# Redesigning a minibinder for a Xanthomonas DUF6869 domain-containing protein

Target, the DUF6869 protein: MKPNEIQRWAQTYIEAQKRQITNTEDPLWWAVDLFFELMESKPEACWEVLVEISRCNPPEGVISIAGAGPLEDLIDSHGNRFIDQIEVEAERNSVFRKMLDAVWESSDNTTWSRIMEIRSQK

Starting binder, 69 residues: MSEEERALREVLRALGVDPTEEDIEALLSAPNAEAIEIFRRLLIASGIDPKNSDKRLKYAALRIMLGGR

A model of the two together, with the target as the first chain:
């Protein structure tokens, strides 16, 4: 995806998630749905948008939603591909580190062992 | 009961969780990290592997729980 498309996706995701809306028919919900459409086919775009979200000064609720939702799904599906990039970003981006803190523990996974080491190195 | 409480209960039941009123109150009011852990534990307690839960319903629940914070 082009950089402008990543930025627009990130901004729309933040706007969609900072509202307490009780259904998925919100016109901004496509920014959440796009993770479902691209997670298997374009995981690099999902990674880029998660990093961009973390750099757009999101509210604490959005950090937690992005962490427990799509970041966790990226790690679960593609963690071995992104683990080195996760380590670098967590070291230089405190908001991303907070997002990573929301990810649920996954037992018996080499990638998860590295996530735990990264989180413990604060 | 509030609209948020009703919506969250409906999403959780669609995920296979039968939450108590106390569970719903905790999910909506606990600090972010605690609310997320309560959600994970509710799935496990209901016999649902969190990694195999319906992702769309999971995201909807997270939004109801944490949106606007």
């Amino acid at each position: 995806m082009k950089p402008n498309e990543i930025q627009r996706w990130a901004q729309t995701y933040i706007e969609a998630q900072k509202r307490q809306i009780t259904n998925t028919e919100d016109p901004l919900w496509w920014a959440v749905d796009l993770f479902f459409e691209l997670m298997e086919s374009k995981p690099e775009a999902c990674w880029e948008v998660l990093v961009e979200i973390s750099r757009c000064n999101p509210p604490e609720g959005v950090i937690s939603i992005a962490g427990a939702g799509p970041l966790e799904d990226l790690i679960d599906s593609h963690g071995n591909r992104f683990i080195d990039q996760i380590e670098v970003e967590a070291e230089r981006n405190s908001v991303f580190r907070k997002m990573l803190d929301a990810v649920w523990e996954s037992s018996d996974n080499t990638t998860w062992s590295r996530i735990m080491e990264i989180r413990s190195q604060k | 009961m509030s609209e948020e409480e009703r919506a969250l209960r409906e999403v959780l039941r669609a995920l296979g969780v039968d939450p108590t009123e106390e569970d719903i109150e905790a999910l909506l009011s606990a600090p972010n990290a605690e609310a997320i852990e309560i959600f994970r534990r509710l799935l496990i307690a209901s016999g649902i592997d969190p990694k195999n839960s319906d992702k769309r319903l999971k995201y909807a629940a997270l939004r109801i729980m944490l949106g606007g914070r």

The site is mostly helical. Binder helix 4 meets a nonpolar surface around target Phe36, Ile65 and Ala68, bordered by acidic Asp33, Glu72 and Asp73. Helix 3 covers target Trp104, while helix 1 reaches the target's Gln20–Thr22 loop. All structures and binding outcomes here come from computer prediction, with no lab measurements.

## The flanking target loops

Trial 1, p.Pro50Ala/p.Arg63Phe, comes out behind the starting design in the prediction. Binder position 50 loses its packing on target Trp104. Phe63 finds nonpolar partners, including target Tyr13 and Val32, but cannot make arginine's salt bridge to target Asp26 or its hydrogen bond to the Ala16 backbone.

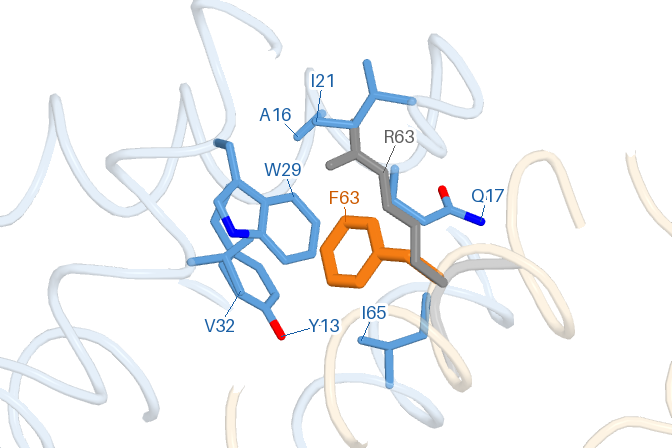
Close-up of p.Arg63Phe near target Tyr13, Trp29 and Val32, with the old side chain gray, the new one orange and target residues blue. Only one of the repeated predictions is pictured each time, with dashes for its possible hydrogen bonds; the text goes by what most predictions agree on, which may be fewer bonds.

Trial 2, p.Glu4Lys/p.Lys51Ala, is also expected to be a weaker binder. Binder Lys4 only grazes target Gln20, where glutamate packed. Ala51, short and nonpolar, gives up the hydrogen bond to target Ser106 and most contact with Asp76.

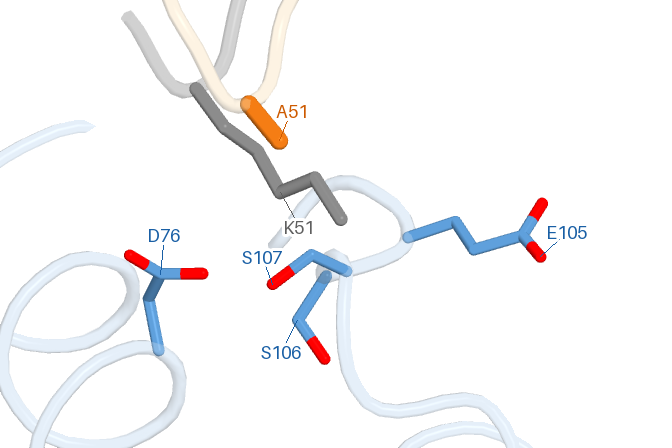
p.Lys51Ala beside target Asp76 and Ser106.

With p.Ala7Arg/p.Ala30Met in trial 3, predicted affinity increases, and this becomes the current lead. Binder Arg7 rests on target Thr22 as alanine did, and position 30 has no steady contact either way. Binder Arg63 gains hydrogen bonds to target Gln17 and Gln20, so the benefit may be indirect; neither change can be credited alone.

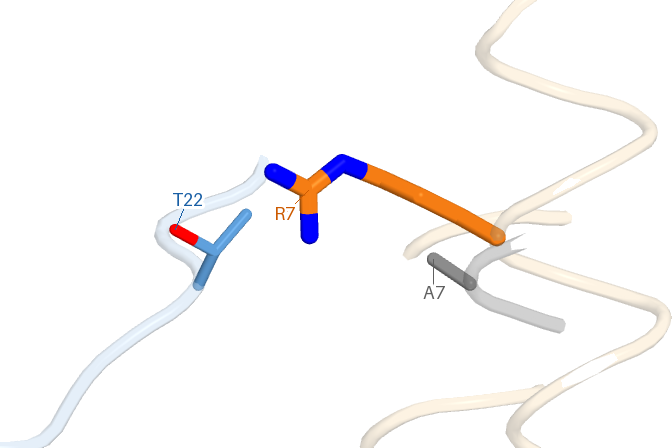
p.Ala7Arg next to target Thr22.

Trial 4, p.Lys51Tyr/p.Gly67Ile, is predicted to be severely damaging. Both binder positions previously just brushed the target. Tyr51 now hydrogen-bonds to the target's Trp104–Ser106 backbone, and Ile67 packs on target Gln17, Gly61 and Val62. However, binder Asn32 and Lys58 lose their bonds to the target backbone, suggesting that the added bulk disturbs the fit.

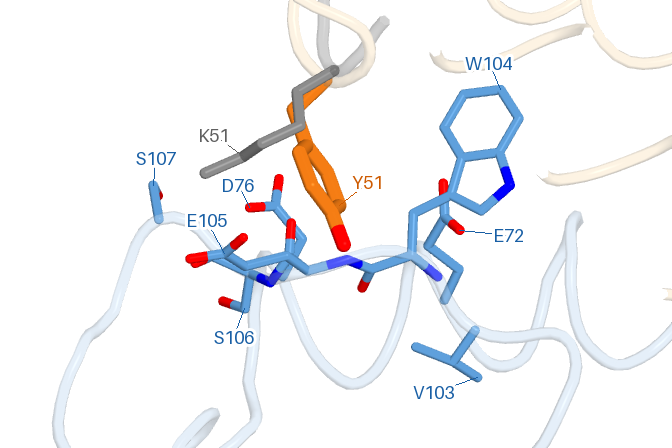
p.Lys51Tyr among target Glu72, Asp76, Trp104 and Ser106.

## Helices 3 and 4 across the site

In trial 5, p.Arg56Phe/p.Arg63Glu falls far behind in the prediction. Binder Phe56 adds packing on target Trp29 but forfeits the salt bridge to Asp33. Glu63 keeps target Gln17 while losing Gln20 and Ile21. Removing positive charge and adding negative charge plausibly suits this acidic surface poorly.

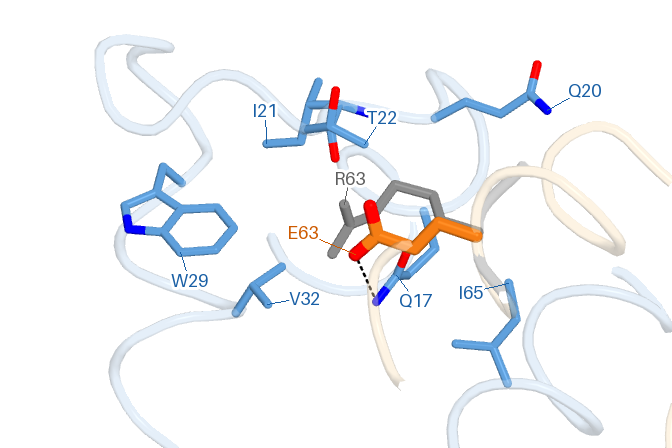
p.Arg63Glu near target Gln17, Gln20 and Ile21.

Trial 6, p.Ile36Leu, is predicted to be advantageous and is carried forward. Binder Ile36 contacted target Ala68 and Trp104; leucine keeps Ala68 and trades Trp104 for Ala102. This lone change earns the credit, perhaps because leucine branches farther from the backbone, fitting these small alanines and favoring a helix.

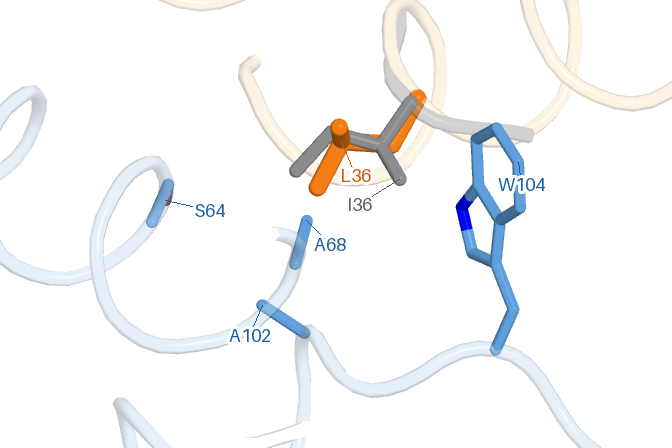
p.Ile36Leu with target Ala68, Ala102 and Trp104.

Predicted affinity decreases sharply in trial 7, p.Lys58Asn/p.Arg69Gln. Binder Lys58 bonded to the target's Ala68 backbone, paired with Glu72 and lay against Trp104. Short, neutral asparagine does none of this, and binder Phe39 and Leu43 also leave Trp104. Position 69 had only glancing contacts to lose, making Lys58 the likelier explanation.

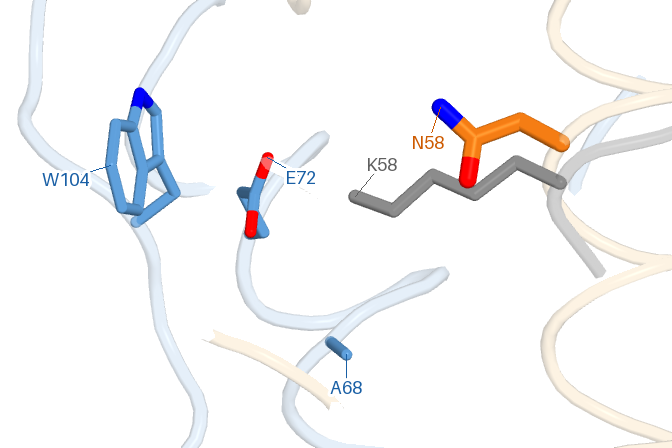
p.Lys58Asn near target Ala68, Glu72 and Trp104.

Trial 8, p.Lys51Ser/p.Arg63Met, is inferior by the score. In the current lead, binder Lys51 forms a salt bridge with target Asp76, which serine cannot. Met63 packs on target Trp29 and Val32 but drops arginine's hydrogen bonds to Gln17, Gln20 and Ile21.

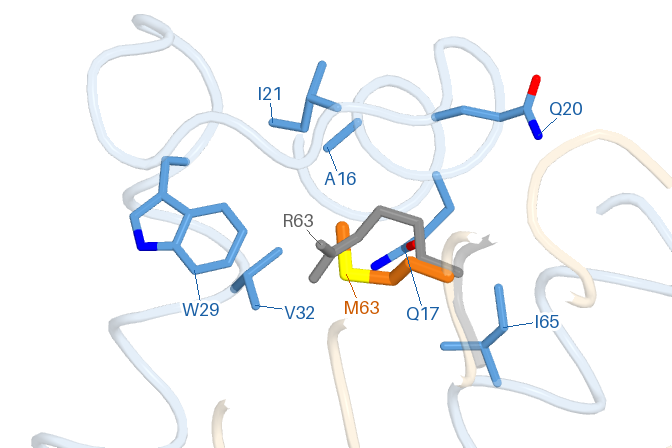
p.Arg63Met among target Gln17, Ile21, Trp29 and Val32.

Trial 9 brings p.Asn32Ser/p.Arg63Tyr and is expected to be a much weaker binder. The shorter binder Ser32 loses asparagine's hydrogen bonds to target Ser64 and the Glu60 backbone. Tyr63 still bonds to target Gln17, but lies against Trp29, Val32 and Ile65 instead of Gln20 and Ile21.

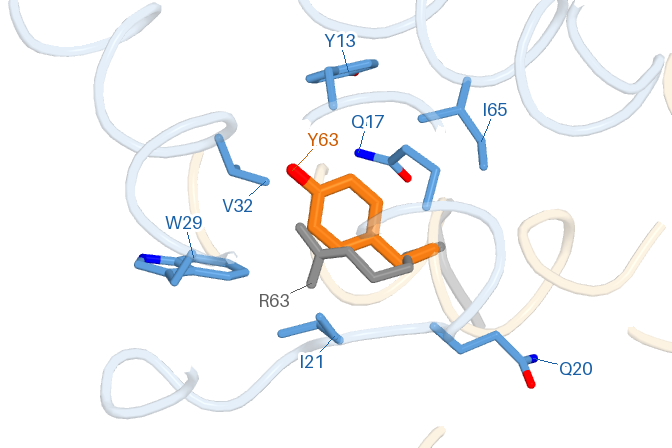
p.Arg63Tyr near target Gln17, Trp29, Val32 and Ile65.

For trial 10, p.Lys58Glu/p.Tyr59Asn, the predicted damage is large. Binder Glu58 has no steady contact, plausibly because target Glu72, lysine's former partner, repels it. Asn59 retains target Phe36 but loses the tyrosine ring's packing on Gly69 and Pro70, along with the hydrogen bond to Asp73.

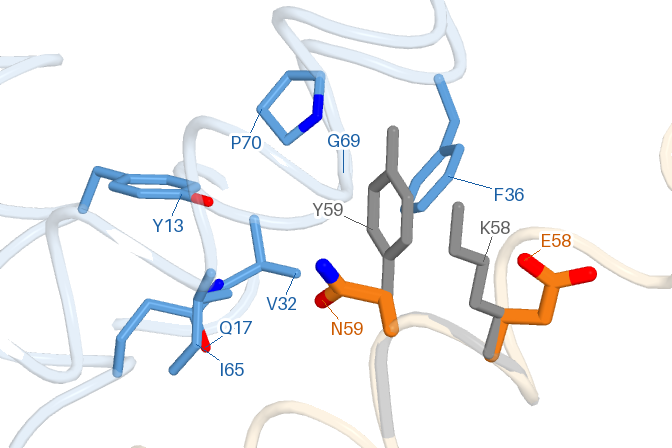
p.Lys58Glu/p.Tyr59Asn with target Phe36, Gly69 and Pro70.

Trial 11, p.Arg7Ala/p.Asn32Pro, comes out behind in the prediction. The restored binder Ala7 packs on target Thr22, which arginine now only skims. Pro32 touches target Glu60 but has no donor to replace asparagine's hydrogen bonds. Binder Arg63 also loses its bonds to target Gln17 and Gln20.

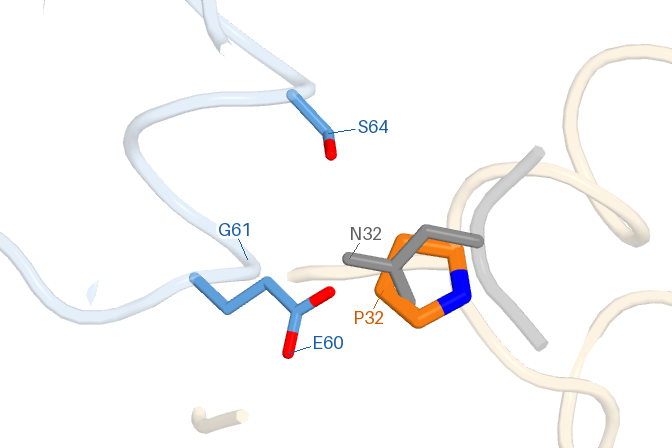
p.Asn32Pro beside target Glu60, Gly61 and Ser64.

## Positions away from the target

Trial 12, p.Ile24Val, is predicted to be tolerated, about level with the current lead, and is not kept. Neither side chain at this binder helix 2 position makes steady target contact, and the chemistry changes little.

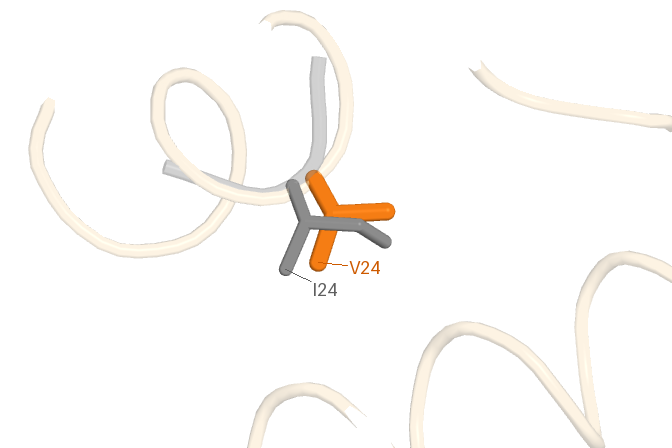
p.Ile24Val, with no target residue close enough to draw.

Predicted affinity decreases with p.Leu57Asp in trial 13. Neither residue steadily contacts the target, though neighboring binder Lys58 leaves target Trp104 and gains a salt bridge to Asp73. Aspartate, charged and poor at forming helices, may unsettle helix 4.

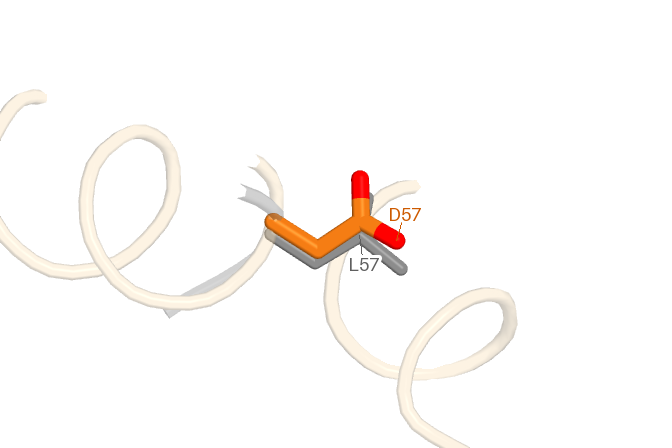
p.Leu57Asp, with no target residue in drawing range.

Trial 14, p.Arg9Ala, is expected to bind more weakly. Binder position 9 lacks steady target contact before and after. Binder Arg63 shifts from target Gln20 toward Ala16 and Asp26, but the contacts offer no clear explanation.

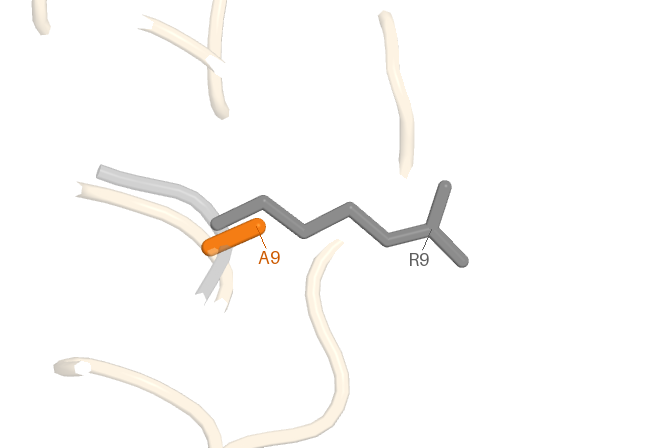
p.Arg9Ala, with no target residue nearby to show.

## The Gln20 loop and the acidic patch

Trial 15, p.Glu4Lys/p.Asn52Lys, is superior by the score and becomes the current lead. Binder Lys4 hydrogen-bonds to target Gln20, which glutamate only grazed; position 52 remains without steady contact. Extra positive charge may suit the acidic target. Lys4 also appeared in the unfavorable trial 2, with a different partner and background, so its own contribution is unresolved.

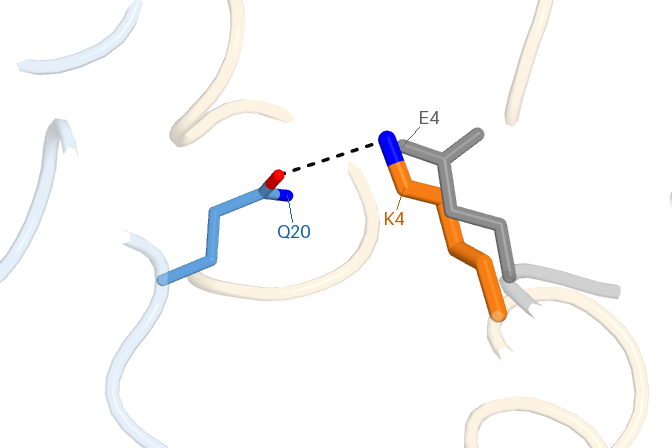
p.Glu4Lys beside target Gln20.

In trial 16, p.Leu36Ile/p.Arg63Gln, predicted affinity drops steeply. Binder Ile36 returns from target Ala102 to Trp104, undoing trial 6. Gln63 keeps a bond to the target's Ile21 backbone, but this shorter, neutral residue loses the bonds to Gln17 and Gln20.

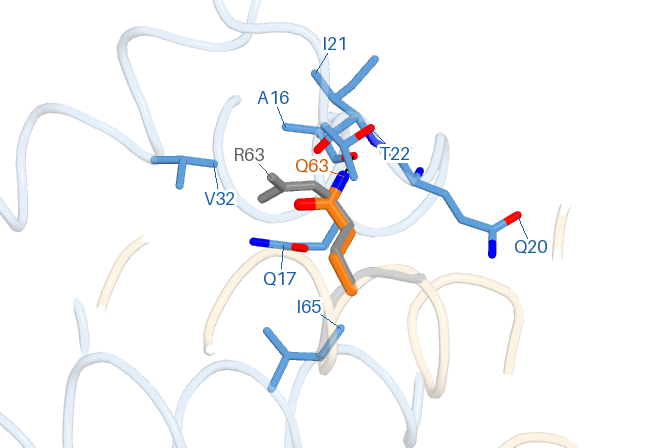
p.Arg63Gln near target Gln17, Gln20 and Ile21.

Trial 17, p.Lys51Glu/p.Arg56Gln, is predicted to be damaging. Binder Lys51 now bridges target Glu72 and Asp76; glutamate bonds to target Ser107 instead and sits near the like-charged Asp76. Gln56 stays on target Phe36 but loses the Asp33 salt bridge.

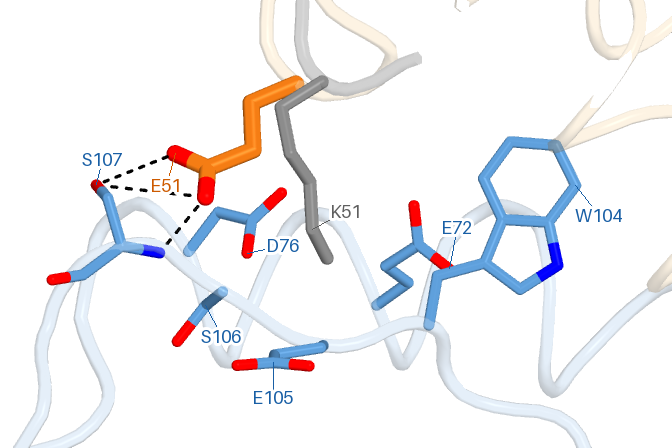
p.Lys51Glu among target Glu72, Asp76 and Ser107.

Trial 18, p.Lys51Arg/p.Leu62Gln, ends up far behind in the prediction. Despite keeping the charge, binder Arg51 loses lysine's salt bridges and packs only on target Ser106. Gln62 keeps target Ala68 but loses Ile65, placing a polar amide on a nonpolar patch. Either change could be responsible.

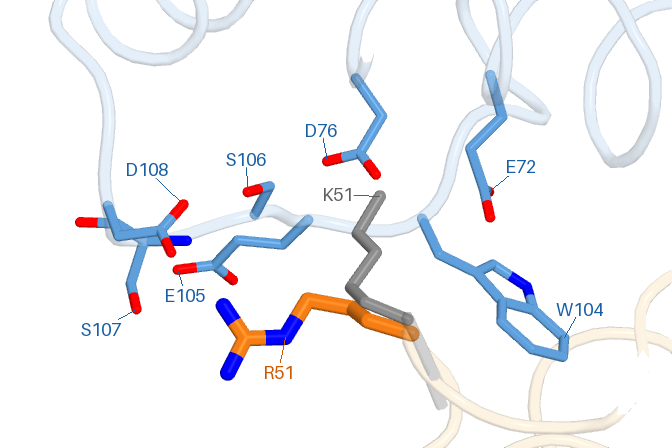
p.Lys51Arg near target Glu72, Asp76 and Ser106.

## What this target wants from a binder

The best design comes from trial 15 and carries p.Glu4Lys/p.Ala7Arg/p.Ala30Met/p.Ile36Leu/p.Asn52Lys. It is far ahead of the start in the prediction, with a confidently modelled interface.

Final binder: MSEKERRLREVLRALGVDPTEEDIEALLSMPNAEALEIFRRLLIASGIDPKKSDKRLKYAALRIMLGGR

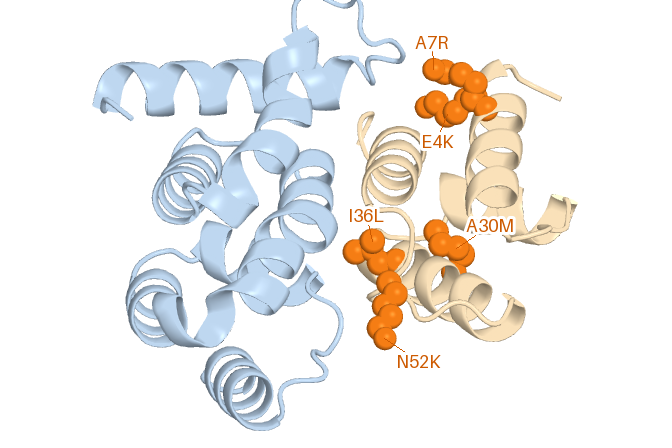
The final complex, with the target pale blue, the binder pale orange and side chains that differ from the start as orange spheres.

The predictions favor a nonpolar center with long, positively charged residues around it. Binder Leu36 fits target Ala68 and Ala102, Leu62 and Leu66 cover target Ile65, and Phe39, Leu43 and Pro50 pack on target Trp104. Binder Tyr59 supplies a ring for target Phe36, Gly69 and Pro70, plus a hydroxyl for Asp73.

Binder Lys51, Lys55, Arg56 and Lys58 pair with the target's acidic Asp33, Glu72, Asp73 and Asp76. At the edges, the favored hydrogen-bonding residues are binder Arg63, for target Gln17, Gln20 and Ile21, and binder Asn32, for target Glu60 and Ser64.

Most changes came in pairs, so individual preferences remain inferences. Still, every design replacing binder Lys51 or Arg63 falls behind in the prediction, even with arginine at 51 or broader nonpolar packing at 63. The predictions also discourage acidic or neutral replacements facing the target's acids, small or polar residues in the nonpolar center, and assuming that a position without target contacts is free to change.